The target is a DUF523 domain-containing protein from an Omnitrophica bacterium.

Target sequence: MSPAILVSSCLIGEKCAYDGRGRAVSVVKELCERFRCICVCPEMSGGLGCPREVHEIAGGSGEDILDGKARVLSLSGKVRTGHFMRGAKIALEKALQNSISVAILKRHSPSCGKNRIHAGKFDGTLRDGNGVTTALLLRHGIRVFSEDELENAAQALCASPIEK

The site centres on the target helix carrying Thr81, Gly82, His83, Met85, Arg86, Lys89 and Ile90. Around it lie helical residues such as Ile65, Leu66 and Leu136, and loop residues including Gly47, Arg71 and Arg80.

Starting binder: QNERVKELMKEHKDEADELTNAIYEYRNDSDEMYEVLKEQYKKIGSFEVLKEIFLELLDQMSYIDVSYSKEALKRLEQ

A model of the two together, with the target as the first chain:
Amino acid sequence: MSPAILVSSCLIGEKCAYDGRGRAVSVVKELCERFRCICVCPEMSGGLGCPREVHEIAGGSGEDILDGKARVLSLSGKVRTGHFMRGAKIALEKALQNSISVAILKRHSPSCGKNRIHAGKFDGTLRDGNGVTTALLLRHGIRVFSEDELENAAQALCASPIEK
Amino acid sequence: QNERVKELMKEHKDEADELTNAIYEYRNDSDEMYEVLKEQYKKIGSFEVLKEIFLELLDQMSYIDVSYSKEALKRLEQ
């Protein structure tokens, strides 16, 4: 019985990225032929539209958002922190409801980024840190991989959580 | 019933956006949350609709402490 995977919807081609495009990655789509994939777009489920303004975390990382120490801003300066928290919680609920322990999420995203995210300057600068959804999932013991880490994701999915 | 609330949130998207922002911003301030609720109540025009939207948003945001927001809603209901 194959485990379920939580996957950013844009990585399987759904047109839900901020610019109205998908971000399909063939290896991710192939994994979803072998495993049951539960698709999420936390920005959309959190109440943002498509297309939408670019958003970045200002003053920290997703961990700081969870701790109430940072904000998510749109390019025009609108505060959208609550929307990102809504989406993160919805993604976590879907993961828990499906007994998911592995997620494959879109790199650099203010919601889904792993290890590196845009720095809140809206100029392409990156900083260390996780997106809001990634941070929340990690705090709940769910392993998160970006589309740059698919070999590691595959290894995690092929490993048995229970060994003789 | 989830479908009803999803439709209400689309119909009242601007008000849902304001409530979403306020729940996070005023998570420790029931007085400020109450004032935001009054403002959105006036725009929506129905306490029942406001309550349905707000309770759904509180559920979606339950990772944070929502007790002050619940207190503010109770105050407005009175």
């Amino acid at each position: 019985m194959s485990p379920a995977i939580l996957v950013s919807s844009c990585l399987i081609g759904e047109k839900c990225a901020y610019d109205g495009r998908g971000r399909a990655v063939s290896v991710v789509k192939e994994l979803c032929e072998r495993f049951r994939c539960i698709c999420v777009c936390p920005e959309m489920s959190g109440g943002l539209g498509c297309p939408r303004e670019v958003h970045e975390i200002a003053g920290g990382s997703g961990e700081d958002i969870l701790d109430g120490k940072a904000r998510v801003l749109s390019l025009s300066g609108k505060v959208r922190t609550g929307h990102f928290m809504r989406g993160a919680k919805i993604a976590l609920e879907k993961a828990l409801q499906n007994s998911i322990s592995v997620a494959i999420l879109k790199r650099h995203s203010p919601s889904c980024g792993k290890n590196r995210i845009h720095a809140g300057k809206f100029d392409g600068t990156l900083r260390d840190g996780n997106g809001v959804t990634t941070a929340l999932l990690l705090r709940h013991g769910i392993r998160v991989f970006s589309e740059d880490e698919l070999e590691n994701a595959a290894q995690a999915l092929c490993a048995s959580p229970i060994e003789k | 019933q989830n479908e009803r609330v999803k439709e209400l949130m689309k119909e009242h998207k601007d008000e849902a956006d304001e409530l979403t922002n306020a729940i996070y911003e005023y998570r420790n301030d029931s007085d400020e949350m109450y004032e935001v609720l009054k403002e959105q109540y006036k725009k929506i025009g129905s306490f029942e609709v406001l309550k349905e939207i707000f309770l759904e948003l509180l559920d979606q945001m339950s990772y944070i402490d929502v007790s002050y927001s619940k207190e503010a809603l109770k105050r407005l209901e009175q």

This 78-residue minibinder meets the site through helix 2, helix 4 and the loop after each. All mutations are in the binder. Every structure and effect on binding described here is computed, not measured.

The first mutant, Y24E with D59L, scores below the starting design. The binder's Tyr24, in helix 2, lies against target Thr81 and Met85 and hydrogen-bonds to the Ile65 backbone, while Asp59 in helix 4 only grazes target Lys89. The mutant cannot be placed reliably. Losing the aromatic ring is a plausible cause, though the two mutations are not separated.

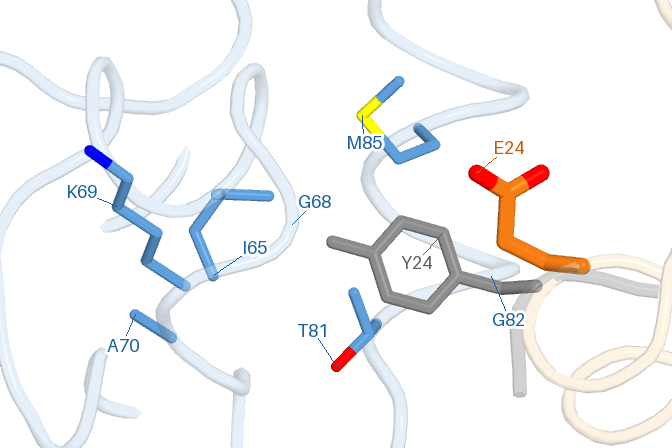
Y24E, with the old side chain in gray, the new in orange, and target residues including Ile65, Thr81 and Met85 in blue. Dashes in these pictures mark polar contacts in a single prediction; only those that persist from model to model count as bonds in the text.

K13N with S62Y is predicted to bind worse than the start. The binder's Lys13, in helix 2, hydrogen-bonds to the target's Gly47 backbone, and its loop residue Ser62 to target Lys89. Both bonds may be lost, but the mutant's placement is too uncertain to tell.

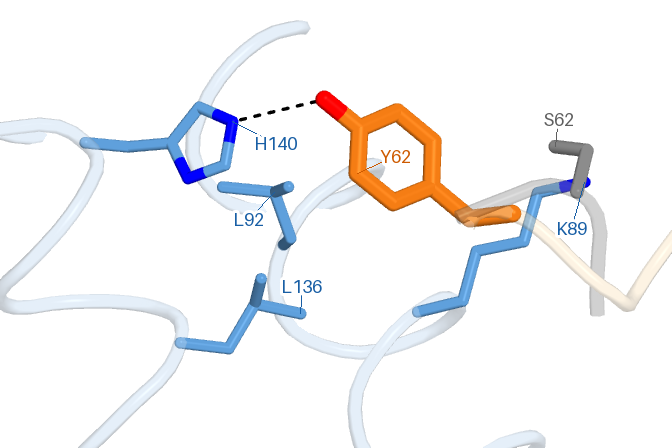
S62Y beside target Lys89, Leu92, Leu136 and His140.

With Y63I, the modelled interface improves greatly. In the binder loop after helix 4, tyrosine rests against target Met85, Leu136 and His140. Isoleucine keeps the first two and trades His140 for Leu66 and Lys89, suggesting that a compact, branched hydrocarbon fits this largely nonpolar patch better. Nearby, binder Ile64 reaches target Met85 and the binder's Asp59 backbone bonds to target Lys89, while binder Tyr24 moves its hydrogen bond to the target's Ala70 backbone. This mutant becomes the current lead.

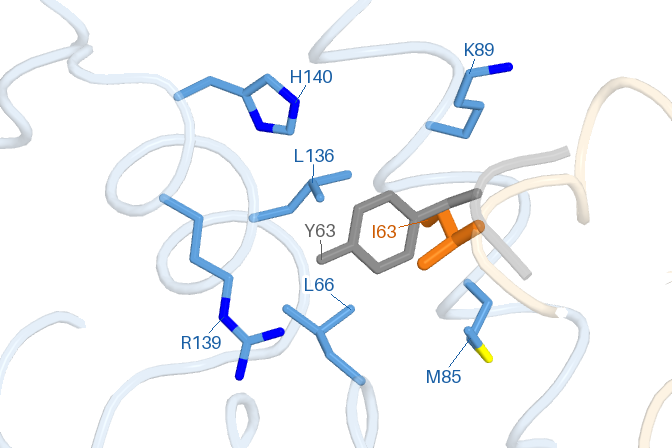
Y63I among target Leu66, Met85, Lys89, Leu136 and His140.

D17R, D59N and Q60H together score far below the current lead. Binder Asp17 and Gln60 hydrogen-bond to target His83 and Arg86 respectively, and no dependable arrangement emerges once they are replaced. An added arginine may suit this basic surface poorly, outweighing any relief from neutralizing binder Asp59 near target Glu93.

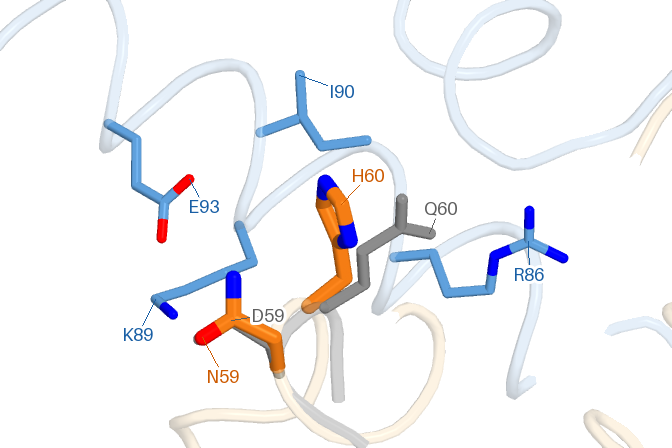
Q60H and D59N, laid onto the earlier pose, near target Arg86, Lys89, Ile90 and Glu93.

The pair S62I and I63V is predicted to be very harmful. It removes the binder hydroxyl that bonds to target Lys89 and shortens the side chain reaching target Leu66, Met85 and Leu136. Either could matter, and the model finds no convincing way to seat the mutant.

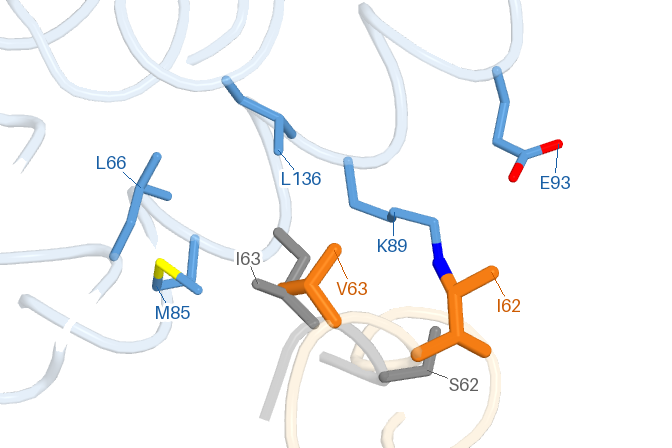
I63V and S62I with target Leu66, Met85, Lys89 and Leu136.

E25A with S62T is less likely to bind, by the model. In helix 2, Ala25 still touches target Arg71 but cannot form glutamate's salt bridge, and binder Thr62 fails to keep serine's bond to target Lys89. The binder shifts, gaining salt bridges to target Arg80 and Arg86 that apparently do not repay its losses, which include the bond from its Asp17 to target His83.

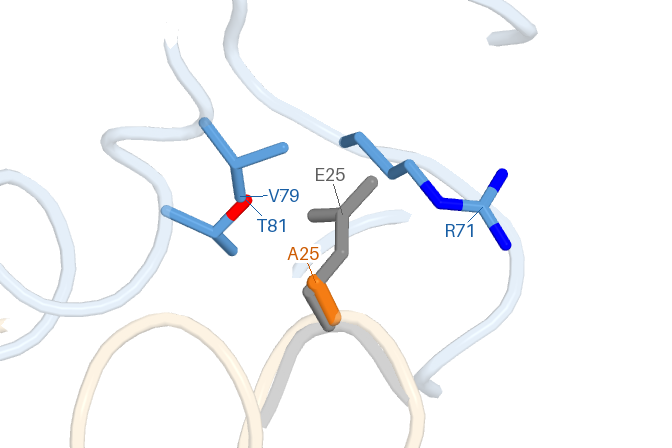
E25A near target Arg71, Val79 and Thr81, with the old binder laid onto the new pose.

Under D17H and E25Q, the modelled interface deteriorates sharply. Binder His17 still hydrogen-bonds to target His83 and also meets Arg80, but neutral Gln25 loses the link to target Arg71. The pose moves, costing contacts with target Ala70 and Leu66. One or both of these helix 2 acids may help hold the binder in register.

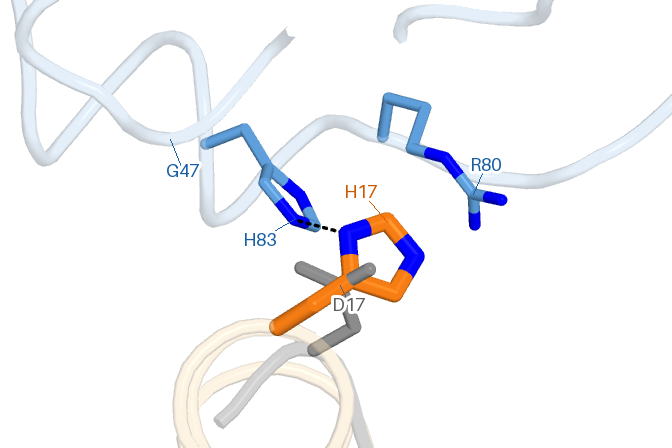
D17H beside target Gly47, Arg80 and His83.

N21E with Q60D is predicted to bind better. Binder Asn21 only brushes the target, whereas Glu21 hydrogen-bonds to the backbone of target Thr81, Gly82 and His83, and to the His83 side chain. A carboxylate suits the first turn of a helix, where backbone NH groups lack partners. In helix 4, Asp60 turns a hydrogen bond with target Arg86 into a salt bridge, although binder Thr20 loses its hold on that arginine. Either mutation may drive the gain, and both join Y63I in the current lead.

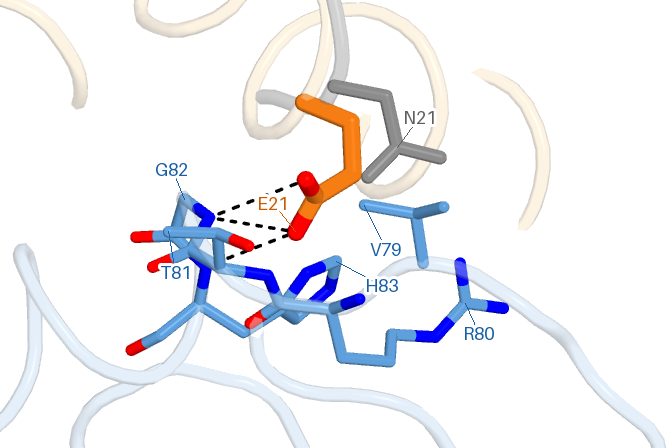
N21E against target Val79, Arg80, Thr81, Gly82 and His83.

A mutant with L55Y, L57V and D60N, all in helix 4, scores far below the current lead. Binder Asn60 still lies against target Arg86 and Ile90 but lacks the charge for a salt bridge, and the shorter Val57 hardly reaches that arginine. Binder position 55 makes no lasting contact either way, so a looser grip on the arginine is the likeliest explanation.

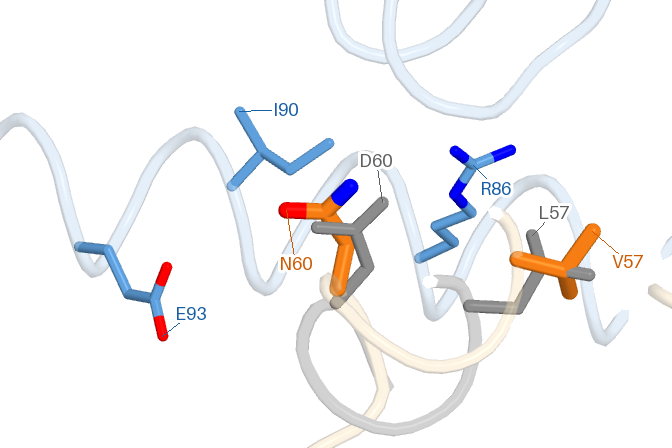
D60N and L57V near target Arg86, Ile90 and Glu93.

I63G alone is predicted to be very harmful. The binder's isoleucine contacts target Met85, Lys89 and Leu136, while glycine merely skims Lys89, and neighbouring binder Ser62 loses its hydrogen bond. Removing the side chain probably both uncovers the nonpolar patch and loosens the loop.

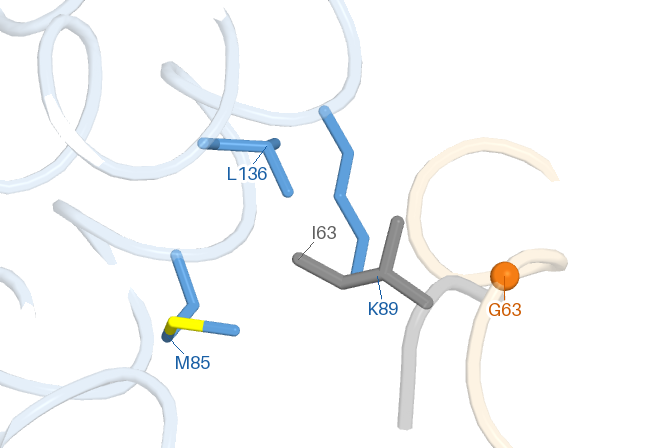
I63G with target Met85, Lys89 and Leu136.

By the model, L57S with D60P is much less likely to bind. Binder Pro60 gives up the salt bridge and packing at target Arg86, which Ser57 scarcely reaches, and binder Met61 moves toward target Glu93. Proline may also distort helix 4. New polar contacts elsewhere do not compensate.

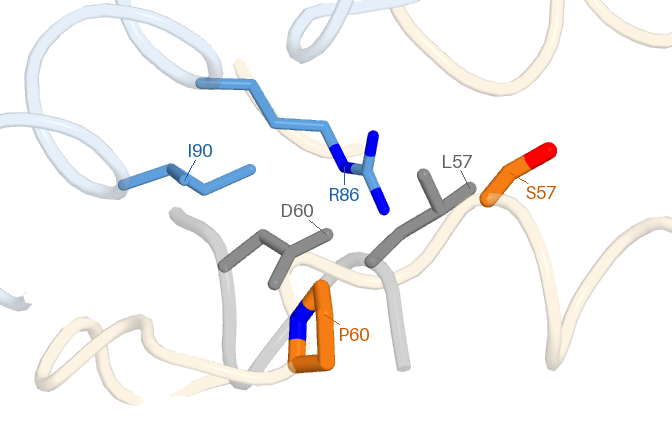
D60P and L57S beside target Arg86 and Ile90.

D17Q, Y24H and L57K score far below the current lead. The original binder residues touch target His83, the Thr81, Gly82 and Met85 patch, and Arg86, respectively. Lysine could repel that arginine, and histidine offers less nonpolar surface than tyrosine, but without a trustworthy placement these remain guesses.

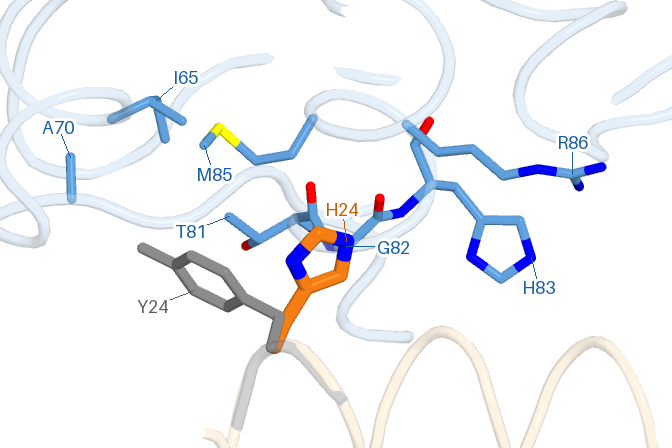
Y24H, laid onto the earlier pose, near target Thr81, Gly82 and Met85.

With E21D, the binder is predicted to bind much worse. Aspartate keeps a hydrogen bond to target His83 and even gains a salt bridge with Arg80, yet loses the backbone bonds at the start of the target helix. The charge is unchanged and the side chain one carbon shorter, so reach appears to be what matters.

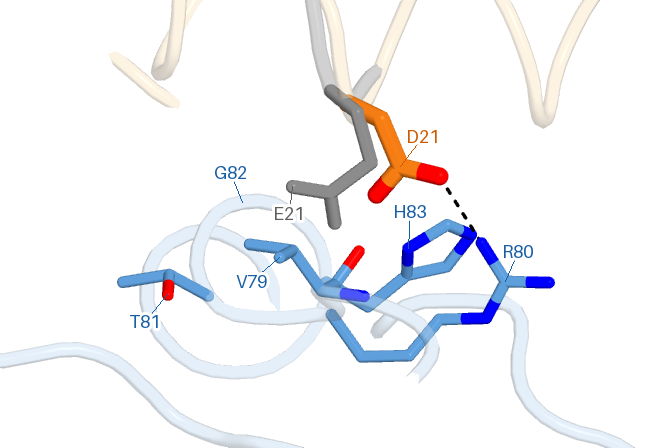
E21D against target Arg80, Thr81, Gly82 and His83.

M61R makes the modelled interface deteriorate severely. Methionine in helix 4 nestles against target Gly82 and Arg86, whereas arginine makes only glancing contact with Lys89 and Glu93. The salt bridge from binder Asp60 to target Arg86 also disappears. A positive charge seems poorly tolerated in this close-packed spot beside a target arginine.

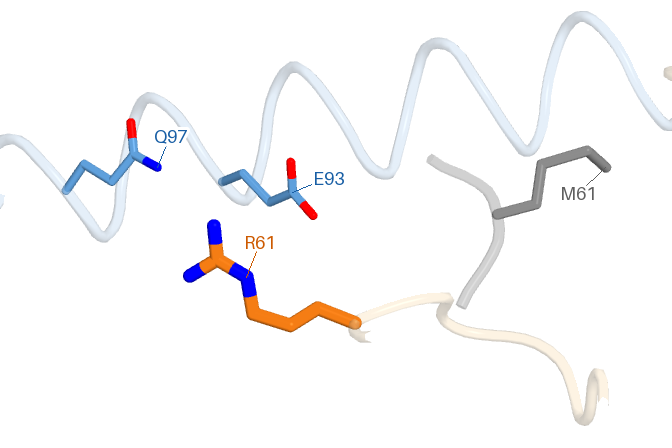
M61R near target Glu93 and Gln97, with the old binder laid onto the new pose.

R27K with D60E is predicted to be harmful. Binder Glu60 preserves the salt bridge to target Arg86 and the contact with Ile90, while the binder's loop position 27 loses only a faint touch on target Gly68. Binder Thr20 even regains a hydrogen bond, so the contacts do not explain this result.

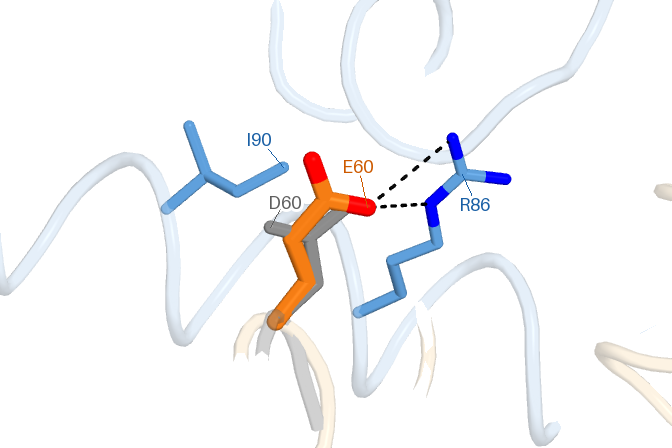
D60E beside target Arg86 and Ile90.

N2E, T20L and Y24W together score above the current lead. In helix 2, Leu20 keeps threonine's contacts with target Gly82 and His83 and adds Arg86, while Trp24 covers target Thr81, Gly82 and Met85 with a broader ring. Binder Met61 takes over from Ile63 against target Met85. Position 2, in helix 1, makes no persistent contact. Fuller nonpolar packing probably helps, though no mutation is tested alone, and all three pass into the current lead.

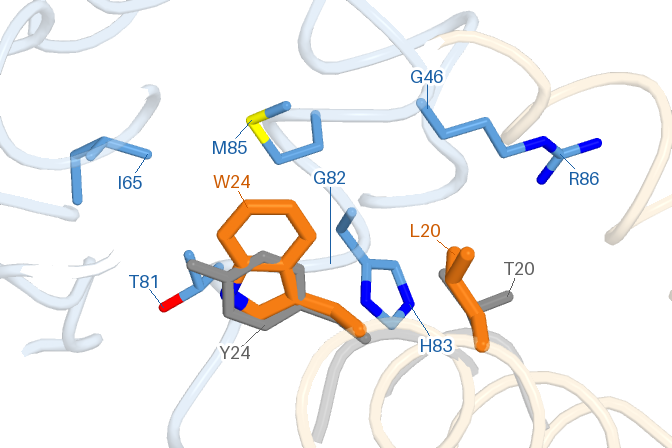
Y24W and T20L among target Thr81, Gly82, His83, Met85 and Arg86.

A mutant carrying L20Q, R27L and D60S is predicted to bind far worse. It makes binder position 20 polar and removes the acid paired with target Arg86, whereas binder Arg27 has little contact to lose. The first two losses are the likelier causes, but the mutant's position on the target is unresolved.

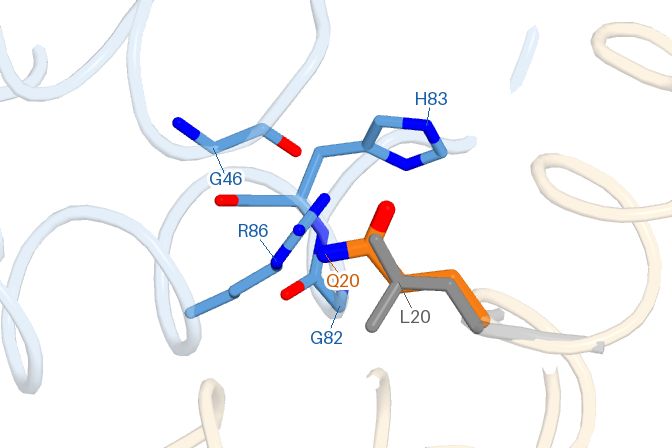
L20Q, laid onto the earlier pose, near target Gly46, Gly82, His83 and Arg86.

W24D with M61T scores far below the current lead. Binder Trp24 and Met61 both lean on target Met85, and small polar replacements would presumably leave it uncovered. The model yields no reliable complex in which to check this.

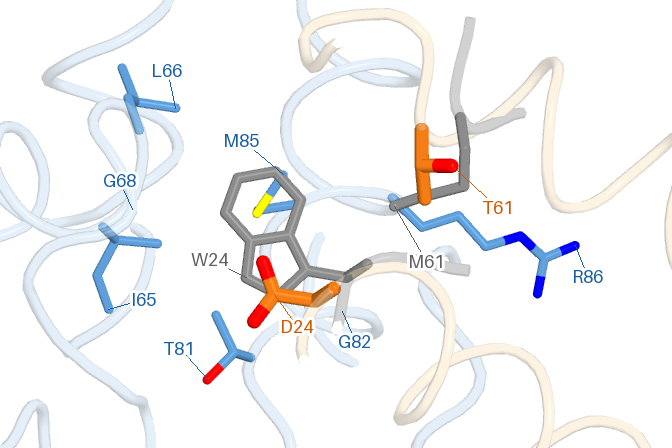
W24D and M61T with target Thr81, Gly82, Met85 and Arg86.

The best design overall carries N2E, T20L, N21E, Y24W, Q60D and Y63I. It is predicted to bind far better than the start, and its interface is modelled with confidence.

Final binder: QEERVKELMKEHKDEADELLEAIWEYRNDSDEMYEVLKEQYKKIGSFEVLKEIFLELLDDMSIIDVSYSKEALKRLEQ

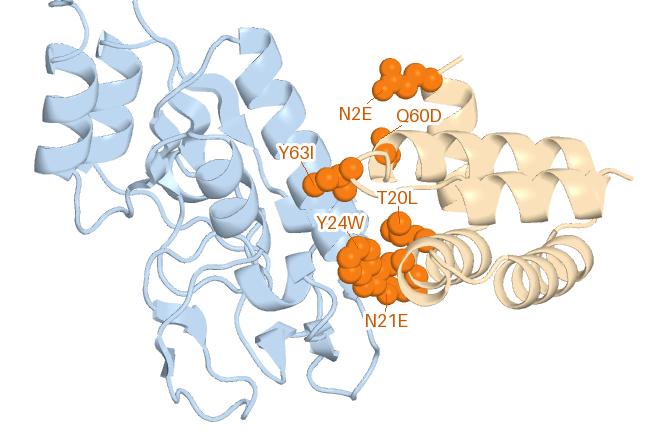
The final complex, with the target pale blue, the binder pale orange and side chains that differ from the start as orange spheres.

Against this target, the predictions favor nonpolar packing bordered by precisely placed acids. On binder helix 2, that means a glutamate at 21, long enough to reach the backbone of target Thr81 to His83, with leucine at 20 and a large aromatic at 24 around target Gly82. On helix 4, they favor Leu57, Asp60 and Met61 gathered around target Arg86, followed in the loop by isoleucine at 63 against target Lys89 and Leu136. Binder Lys13, Asp17, Glu25 and Ser62 supply polar links to target Gly47, His83, Arg71 and Lys89 respectively, and seem worth keeping, although they are only changed in combination.

Single mutations argue against a shorter acid at binder position 21, arginine at 61, and glycine or tyrosine at 63. Combined mutants suggest also avoiding smaller polar residues at 24, replacements for Leu57, bulkier residues at 62 and loss of the negative charge at 60.